Redesigning a three-helix minibinder against a Campylobacterales N-acetyltransferase

The target is UDP-4-amino-4,6-dideoxy-N-acetyl-beta-L-altrosamine N-acetyltransferase from Campylobacterales, possibly a single domain of it.

Target sequence: MIQLHNFTTLDVSQKELILSWRNHPTVRKWMINDNEISLEEHLHFIDLLGTKTNSCYCLVQNESQYIGVINLTHIHNNSAELGIYANPDMRGVGSVLMTALIDYASTLGISHLVANVFITNVRAQKLYQKFEFTEIRRIESNKKKMMTLERKL

Starting binder, a minibinder: GKEIDPEEVDLASIVAESRRIRRNGEDPRPLIRKLKRLYYRFRKQKAAQSRLVAQRLLNQIVFLNKHYRRLTGKKKKDASKEDAELEAIAASQ

A model of the two together, with the target as the first chain:
Amino acid sequence: MIQLHNFTTLDVSQKELILSWRNHPTVRKWMINDNEISLEEHLHFIDLLGTKTNSCYCLVQNESQYIGVINLTHIHNNSAELGIYANPDMRGVGSVLMTALIDYASTLGISHLVANVFITNVRAQKLYQKFEFTEIRRIESNKKKMMTLERKL
Amino acid sequence: GKEIDPEEVDLASIVAESRRIRRNGEDPRPLIRKLKRLYYRFRKQKAAQSRLVAQRLLNQIVFLNKHYRRLTGKKKKDASKEDAELEAIAASQ
Repeated sequence: MIQLHNFTTLDVSQKELILSWRNHPTVRKWMINDNEISLEEHLHFIDLLGTKTNSCYCLVQNESQYIGVINLTHIHNNSAELGIYANPDMRGVGSVLMTALIDYASTLGISHLVANVFITNVRAQKLYQKFEFTEIRRIESNKKKMMTLERKL
Repeated sequence: GKEIDPEEVDLASIVAESRRIRRNGEDPRPLIRKLKRLYYRFRKQKAAQSRLVAQRLLNQIVFLNKHYRRLTGKKKKDASKEDAELEAIAASQ
């Protein structure tokens, strides 16, 4: 059974768990900001989410295990940018996370999803392709080359 | 019904006001009434941002209702049907 926990409802231990995942080298290297995030910065970010109308972050639970994070950002006109990162201690959860994200986006009435991924992140690119995302352009962000993929729901 | 632009809602000010009311032991009911009116309008709107605004407003309504119960000594079981339903919706978010 998949459950979503909005970041704005998390307790302290859940917030610390997510931070440990976000700062893990195998996760952090794929972030535009690849610096470590302090606990204070992390808690402030989560606090501000409760005041935003265009972003939503969820901790994903499968049965008794926390498996990753999904997010929808830049939400506008039923379009959104997606983000996903897995619990770094787990393997093979990308498809479960993507399914949960698409289902959640649909419950919000989102009908168009955009993903930005580093050109070197072949695993993420394959995951997006598996879920019917198609490349629409290449861009450079912070001196790193990325591609943009999209899918209509 | 004219739709309200979700970007015109100042959620940061609403959160700050809710926290001040709680901190100062003030009567939350005027703000609760305002937030309920906005909540019911936004939850009818189809845009994803409008659904997020409704969720954020509902969180504040629940926060303020808990403050009111503490302020008055009332129990959760004493909540109106409306407030019980709102709290259930918030818990399922």

Every structure here is a computed prediction, and so is every change in binding, which comes from a model that scores those predicted interfaces; nothing was measured.

1. The first mutant is N59F, on helix 3 of the binder, and it scores above the starting design. In the start, N59 only comes near the target's T8 and makes no firm contact. F59 lies against N6 and T9 of the target instead. Nearby, the binder's Q55 gains a hydrogen bond to Y104, while A48 loses its packing on L108 and Q49 its packing on I75. The likely reason for the gain is that a large aromatic ring covers surface that a small polar side chain leaves open. N59F is carried forward and becomes the parent.

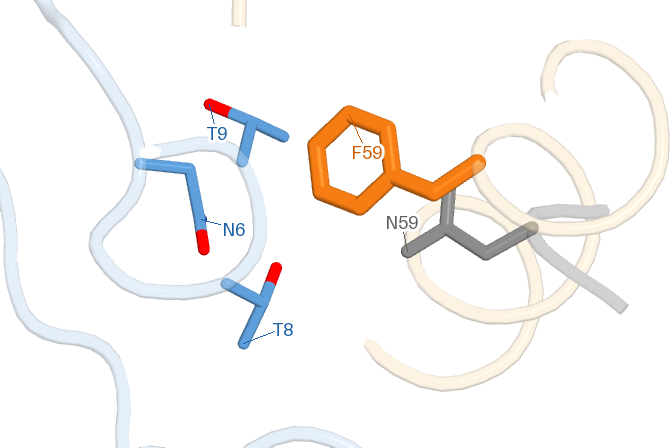
Close-up of N59F, with the old side chain in gray, the new one in orange and target residues N6, T8 and T9 in blue. Here and below, any dashes link polar atoms that lie close in one sampled model; the description keeps to bonds found in a majority of the models.

2. Next comes R56D, one helical turn before F59 on helix 3. This mutant is predicted to bind worse than the parent. R56 reaches the target with a long side chain that hydrogen-bonds to the backbone of L49, K52 and S55 and rests on G50. D56 keeps only loose proximity to G50 and K52, and the neighboring Q55 loses its hydrogen bond to N6. Aspartate is probably too short to replace what the arginine was doing. The parent stays as it was, with R56.

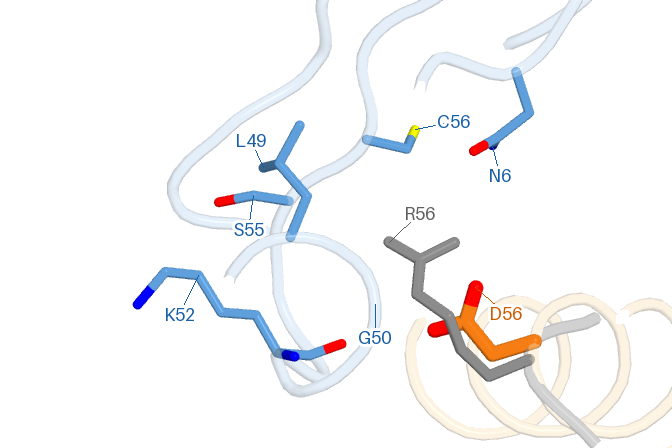
Close-up of R56D, with target residues N6, L49, G50, K52, S55 and C56.

3. L11R moves to helix 1, where L11 packs on T51 of the target. The mutant scores far below the parent. That is striking, because R11 still packs on T51 and adds hydrogen bonds to the backbone of G50 and K52, while E7 picks up one to T53 and Q49 packs on I75. Against those gains, V15 comes off T51, R51 loses its hydrogen bond to the backbone of T107, and L52 no longer packs on L108. A plausible reading is that a charged side chain suits this greasy spot poorly, whatever new bonds it makes. L11 is kept.

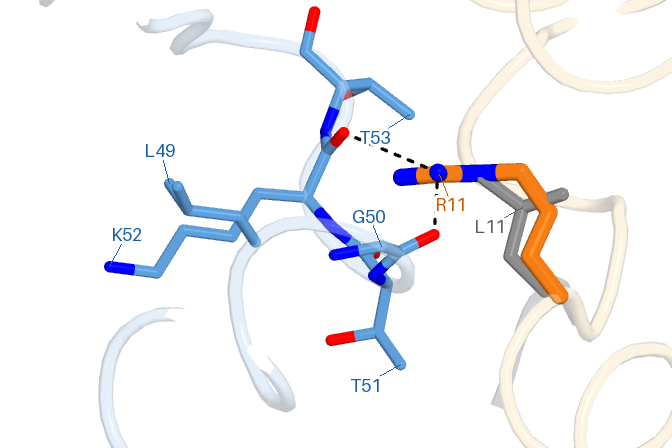
Close-up of L11R, with target residues L49, G50, T51, K52 and T53.

4. F59A returns to the position changed in the first mutant, and it is less likely to bind than the parent, by the model. F59 packs on N6 and T9; A59 has no lasting contact with the target at all. L52, further up the same helix, also loses its packing on L108. The simplest inference is that alanine is too small to reach the surface that the phenylalanine covers. F59 stays in the parent.

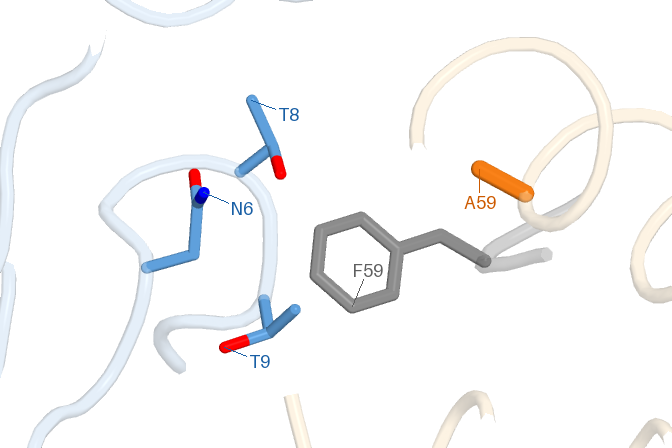
Close-up of F59A, with target residues N6, T8 and T9.

5. E7L swaps a charged residue for a greasy one in the loop ahead of helix 1. The model puts this mutant level with the parent. Both E7 and L7 sit at the fringe of the interface, coming near T53 of the target without settling on it, and no other contact changes. With so little touching the target here, the character of the side chain seems to matter little. The edit is not carried forward, and E7 remains.

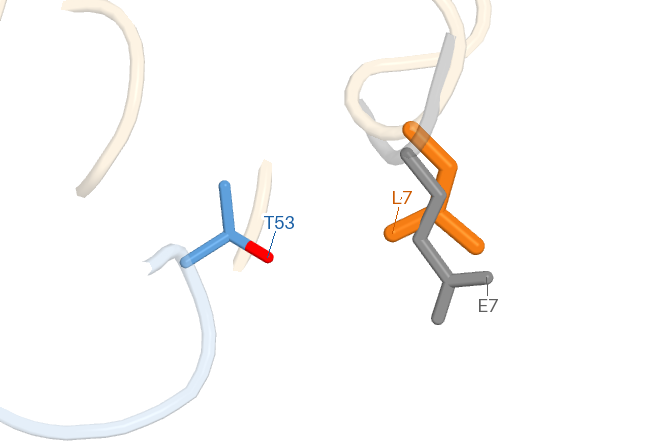
Close-up of E7L, with target residue T53.

6. Q49N shortens a polar side chain on helix 3 while keeping its amide group. The mutant scores below the parent. Q49 hydrogen-bonds to T53 of the target and packs against it, whereas N49 merely approaches T53 and I75. L52 shifts as well, gaining packing on S55 and losing it on L108. Since the chemical group is the same, the shorter reach of asparagine is the likely problem. Q49 is retained.

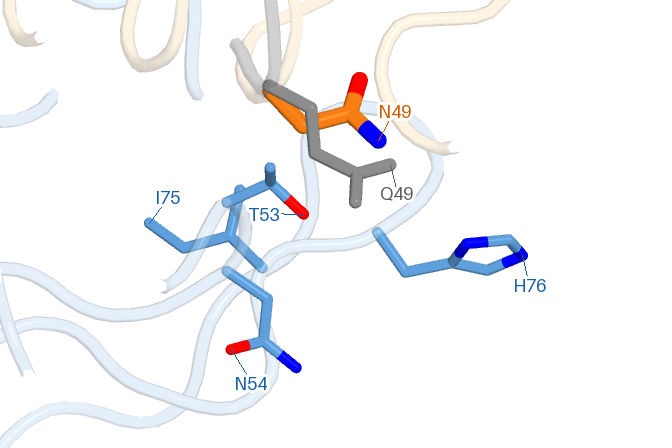
Close-up of Q49N, with target residues T53, N54, I75 and H76.

7. With L11F, the helix 1 leucine is exchanged for a bulkier, still greasy residue. This mutant is predicted to bind worse than the parent. Seen on its own, the new side chain does well: F11 packs on T51, as L11 did, and on T53 too, and Q49 gains packing on I75. The losses lie elsewhere, where L52 comes off L108, Q55 loses its hydrogen bond to N6, and R56 no longer packs on G50. The extra bulk may disturb how the rest of the binder sits. The parent keeps L11.

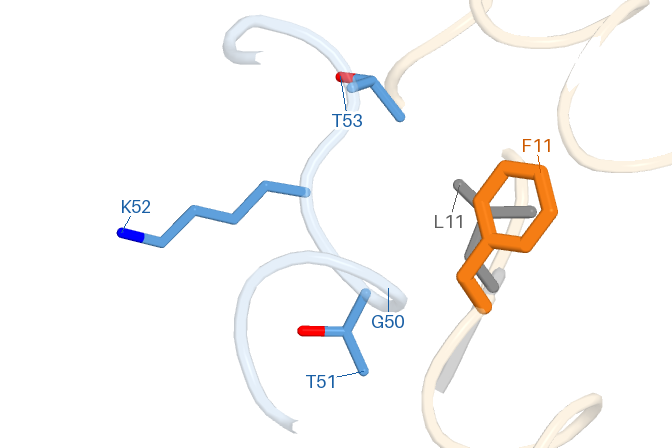
Close-up of L11F, with target residues G50, T51, K52 and T53.

8. R56E tries the longer acid where aspartate was tried before. It comes out about even with the parent. The arginine's hydrogen bonds to the backbone of L49, K52 and S55 disappear, but E56 forms one to T8 of the target and still packs on G50. Q55 loses its bond to N6. Glutamate's extra length over aspartate probably lets it keep a useful hold on the surface, despite the reversed charge. With no clear advantage, the edit is dropped and R56 stays.

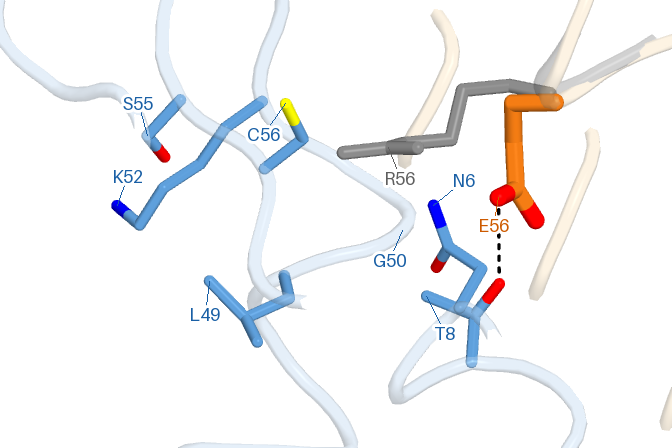
Close-up of R56E, with target residues N6, T8, L49, G50, K52, S55 and C56.

9. Q93Y places an aromatic residue at the very end of the binder chain. The mutant scores below the parent. Q93 hovers near L4, N6, C58 and Y104 of the target without a firm contact, and Y93 is near L4 alone. L52, on helix 3, also loses its packing on L108. The ring evidently finds nothing to pack on here, though such slight contacts do not really explain the drop. Q93 is left in place.

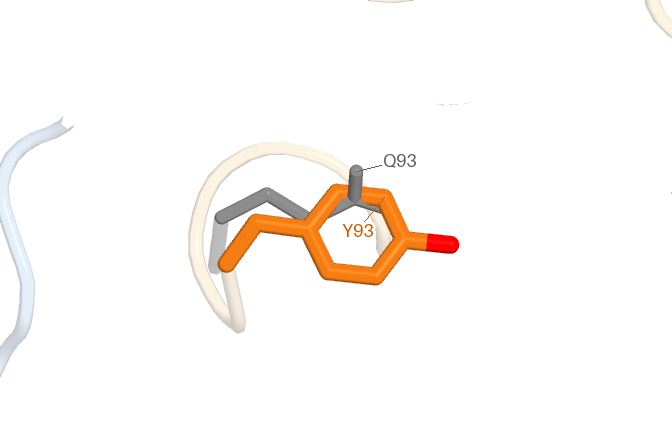
Close-up of Q93Y, where no target residue is close enough to be drawn.

10. R56Q gives position 56 a neutral side chain that is still fairly long and polar. By the model, this mutant is more likely to bind than the parent. Q56 keeps the packing on G50 but gives up the arginine's hydrogen bonds to the backbone of L49, K52 and S55. Q55 loses its bond to N6, and Q49 gains packing on I75. On contacts alone a gain is not obvious; one possibility is that an uncharged side chain is easier to bury beside G50 than a charged one. R56Q joins N59F in the new parent.

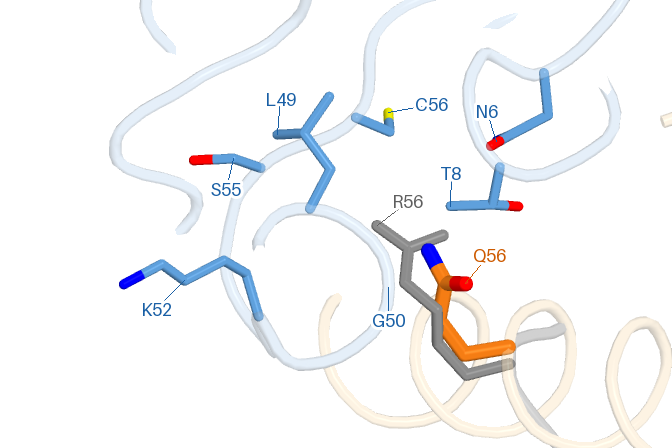
Close-up of R56Q, with target residues N6, T8, L49, G50, K52, S55 and C56.

11. L11N puts a small polar residue at the helix 1 position. The mutant falls far below the parent. N11 still packs on T51 of the target, so the direct contact survives in some form, but V15 loses its own packing on T51 and Q56 comes away from G50. Asparagine is more polar than leucine and offers less greasy surface, which probably weakens this edge of the interface. L11 is kept once more.

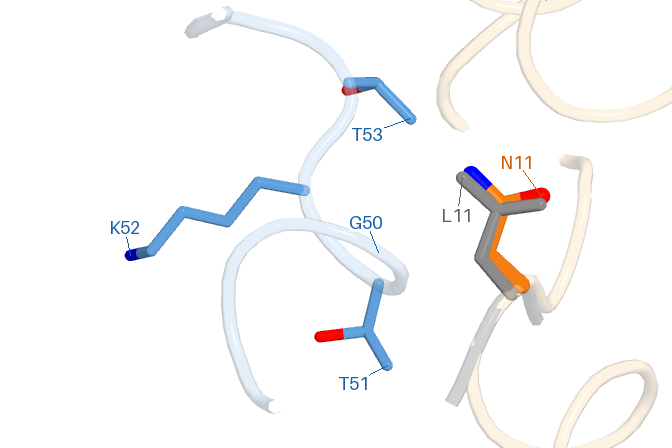
Close-up of L11N, with target residues G50, T51, K52 and T53.

12. K46L replaces a charged lysine with leucine in the loop just before helix 3. It is predicted to bind far worse than the parent. Neither K46 nor L46 does more than come near L108 of the target. The one recorded loss is distant, on helix 1, where R19 no longer packs on D47. These contacts are too modest to account for so large a drop, and the cause stays open. The parent keeps K46.

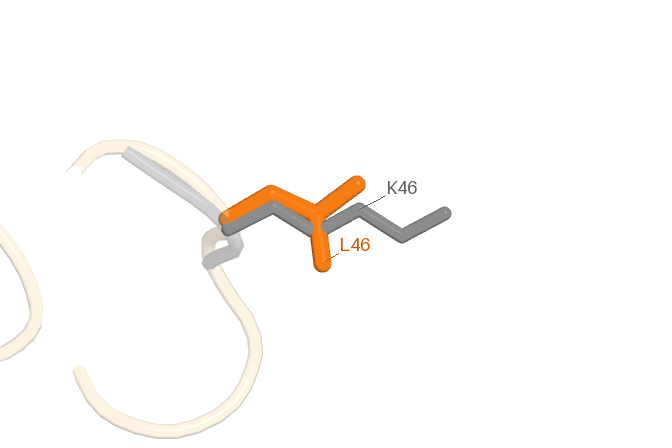
Close-up of K46L, where no target residue is close enough to be drawn.

13. L52Q makes a central helix 3 residue polar. The mutant scores far below the parent. L52 packs across T53, N54, S55 and C56 of the target; Q52 packs only on T53, and its side chain adds a hydrogen bond to the backbone of S55. That bond does not make up for the rest, by the model. The likely lesson is that this patch favors a greasy side chain over a polar one. L52 stays.

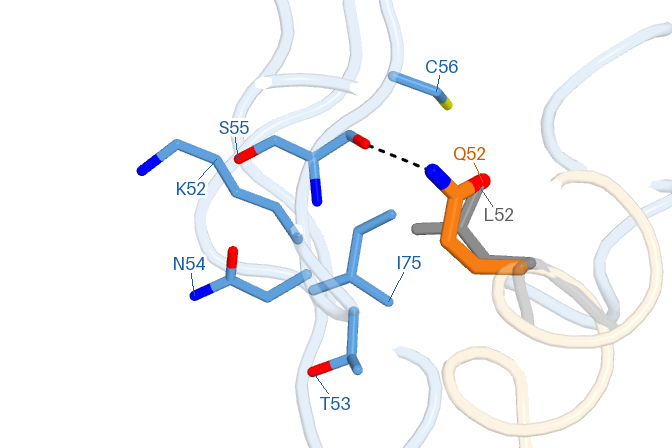
Close-up of L52Q, with target residues K52, T53, N54, S55, C56 and I75.

14. A48H sets a much larger side chain near the start of helix 3. This mutant, too, is far less likely to bind than the parent, by the model. A48 packs on I110, and its backbone hydrogen-bonds to N78 of the target. H48 packs on I75 and H76 instead, and both older contacts go. Around it, Q49 loses I75, L52 loses N54 and V53 loses T53. Histidine is probably too big for a place where the helix runs close to the target. A48 is retained.

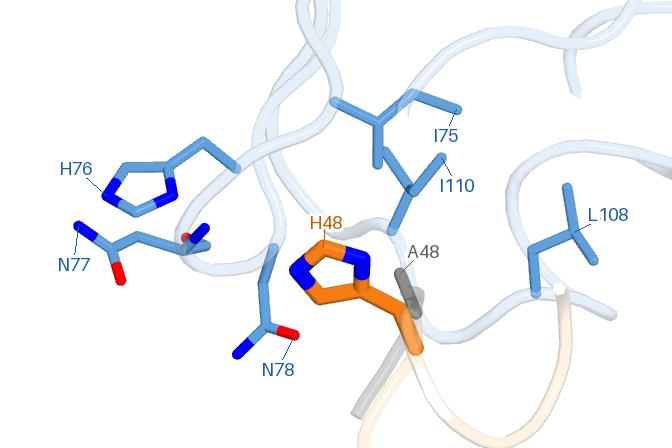
Close-up of A48H, with target residues I75, H76, N77, N78, L108 and I110.

15. L52V trims the same helix 3 leucine to a smaller greasy residue. The mutant scores above the parent. V52 keeps the packing on T53 and C56 but gives up N54 and S55, and R19 loses its packing on D47. In exchange, the side chain of Q56 now hydrogen-bonds to the backbone of L49 and K52. Valine stays greasy while taking less room, which may let the neighboring helix surface settle better. L52V is carried forward, so the parent now holds F59, Q56 and V52.

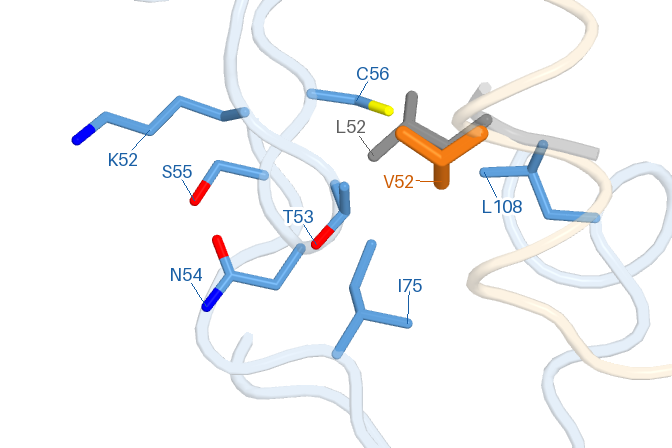
Close-up of L52V, with target residues K52, T53, N54, S55, C56, I75 and L108.

16. F59M tests a flexible greasy side chain in place of the ring. It is predicted to bind far worse than the parent. M59 still packs on T9 of the target but no longer on N6, and R19, on helix 1, loses its hydrogen bond to the backbone of D47. Greasiness alone does not seem to be enough at this position; the flat aromatic ring probably matters as well. F59 remains.

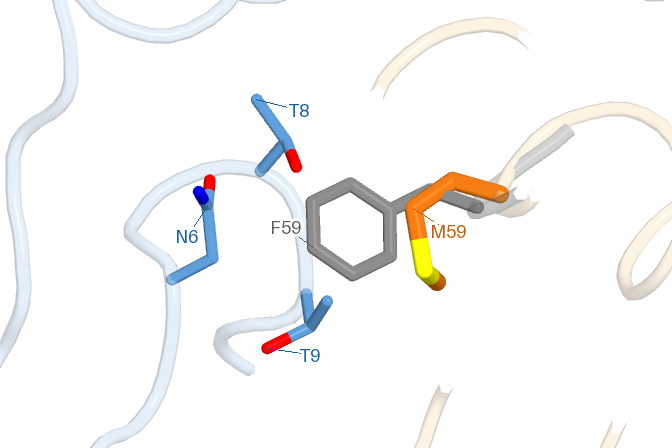
Close-up of F59M, with target residues N6, T8 and T9.

17. F59Y keeps the ring and adds a hydroxyl group. The mutant scores below the parent, even though Y59 packs on the same two target residues, N6 and T9, and no other contact is seen to change. The contacts therefore do not explain the result. The added polar group is the only chemical difference, and it may be poorly accommodated. The parent keeps F59.

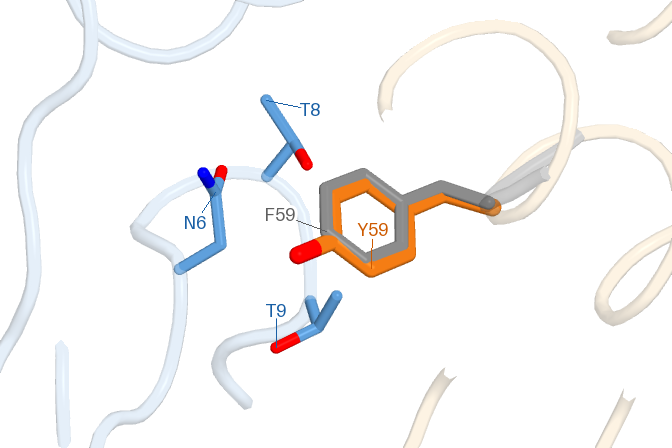
Close-up of F59Y, with target residues N6, T8 and T9.

18. R51S cuts a long charged side chain on helix 3 down to a small polar one. The mutant drops far below the parent. R51 hydrogen-bonds to the backbone of T107 and packs on L108; S51 bonds to the backbone of L108 and still packs there. The whole binder shifts on the target, however, and the bonds from R19 to the backbone of D47 and from Q56 to the backbone of K52 are lost. Serine is probably too short to hold the binder in its earlier position. R51 stays.

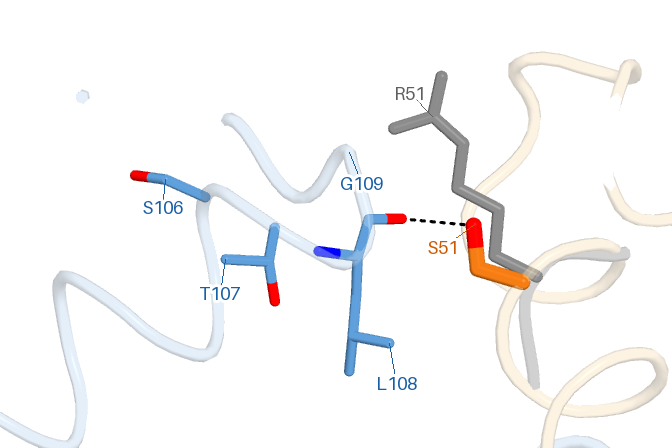
Close-up of R51S, with target residues S106, T107, L108 and G109.

The best design is therefore the parent from the fifteenth mutant, carrying N59F, R56Q and L52V. It is predicted to bind far better than the start, with a confidently modelled interface.

Final binder sequence: GKEIDPEEVDLASIVAESRRIRRNGEDPRPLIRKLKRLYYRFRKQKAAQSRVVAQQLLFQIVFLNKHYRRLTGKKKKDASKEDAELEAIAASQ

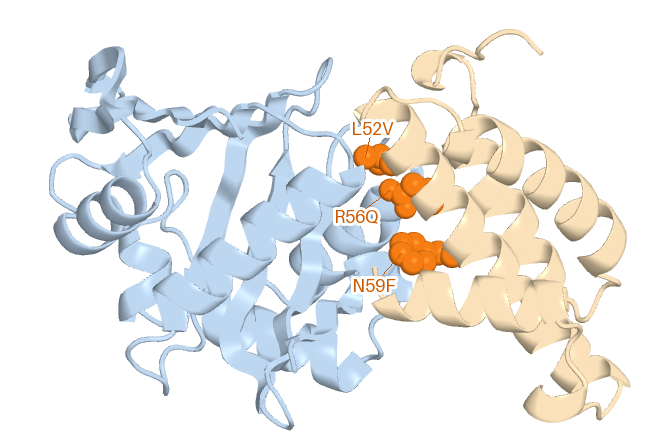
The whole final complex, with the target in pale blue, the binder in pale orange and the side chains that differ from the start as orange spheres.

What this target wants from a binder, as far as the predictions show, is a helix 3 that lies close and mostly uncharged against it, braced by helix 1. Position 59 favors phenylalanine, facing N6 and T9 of the target: asparagine, alanine, methionine and tyrosine all score lower. Position 52 favors a compact greasy residue against T53 and C56, with valine above leucine and glutamine far below both. Position 56, beside G50, does best with glutamine; arginine and glutamate are about equal behind it, and the short aspartate is worse.

Elsewhere the advice is to leave well alone. L11 on helix 1 suits T51: phenylalanine costs something there, and the polar replacements, arginine and asparagine, cost far more, even when they add hydrogen bonds. Position 48 should probably stay small, position 49 long enough to reach T53, and position 51 long enough to reach the backbone of T107, though each of these rests on a single edit. K46 is also best kept, for reasons the contacts do not reveal. R19, which forms a salt bridge with D47 in the final model, was never changed, so its worth is untested. The broad caution is that a new hydrogen bond is no guarantee of a better prediction if it comes at the price of greasy packing or a shifted binder.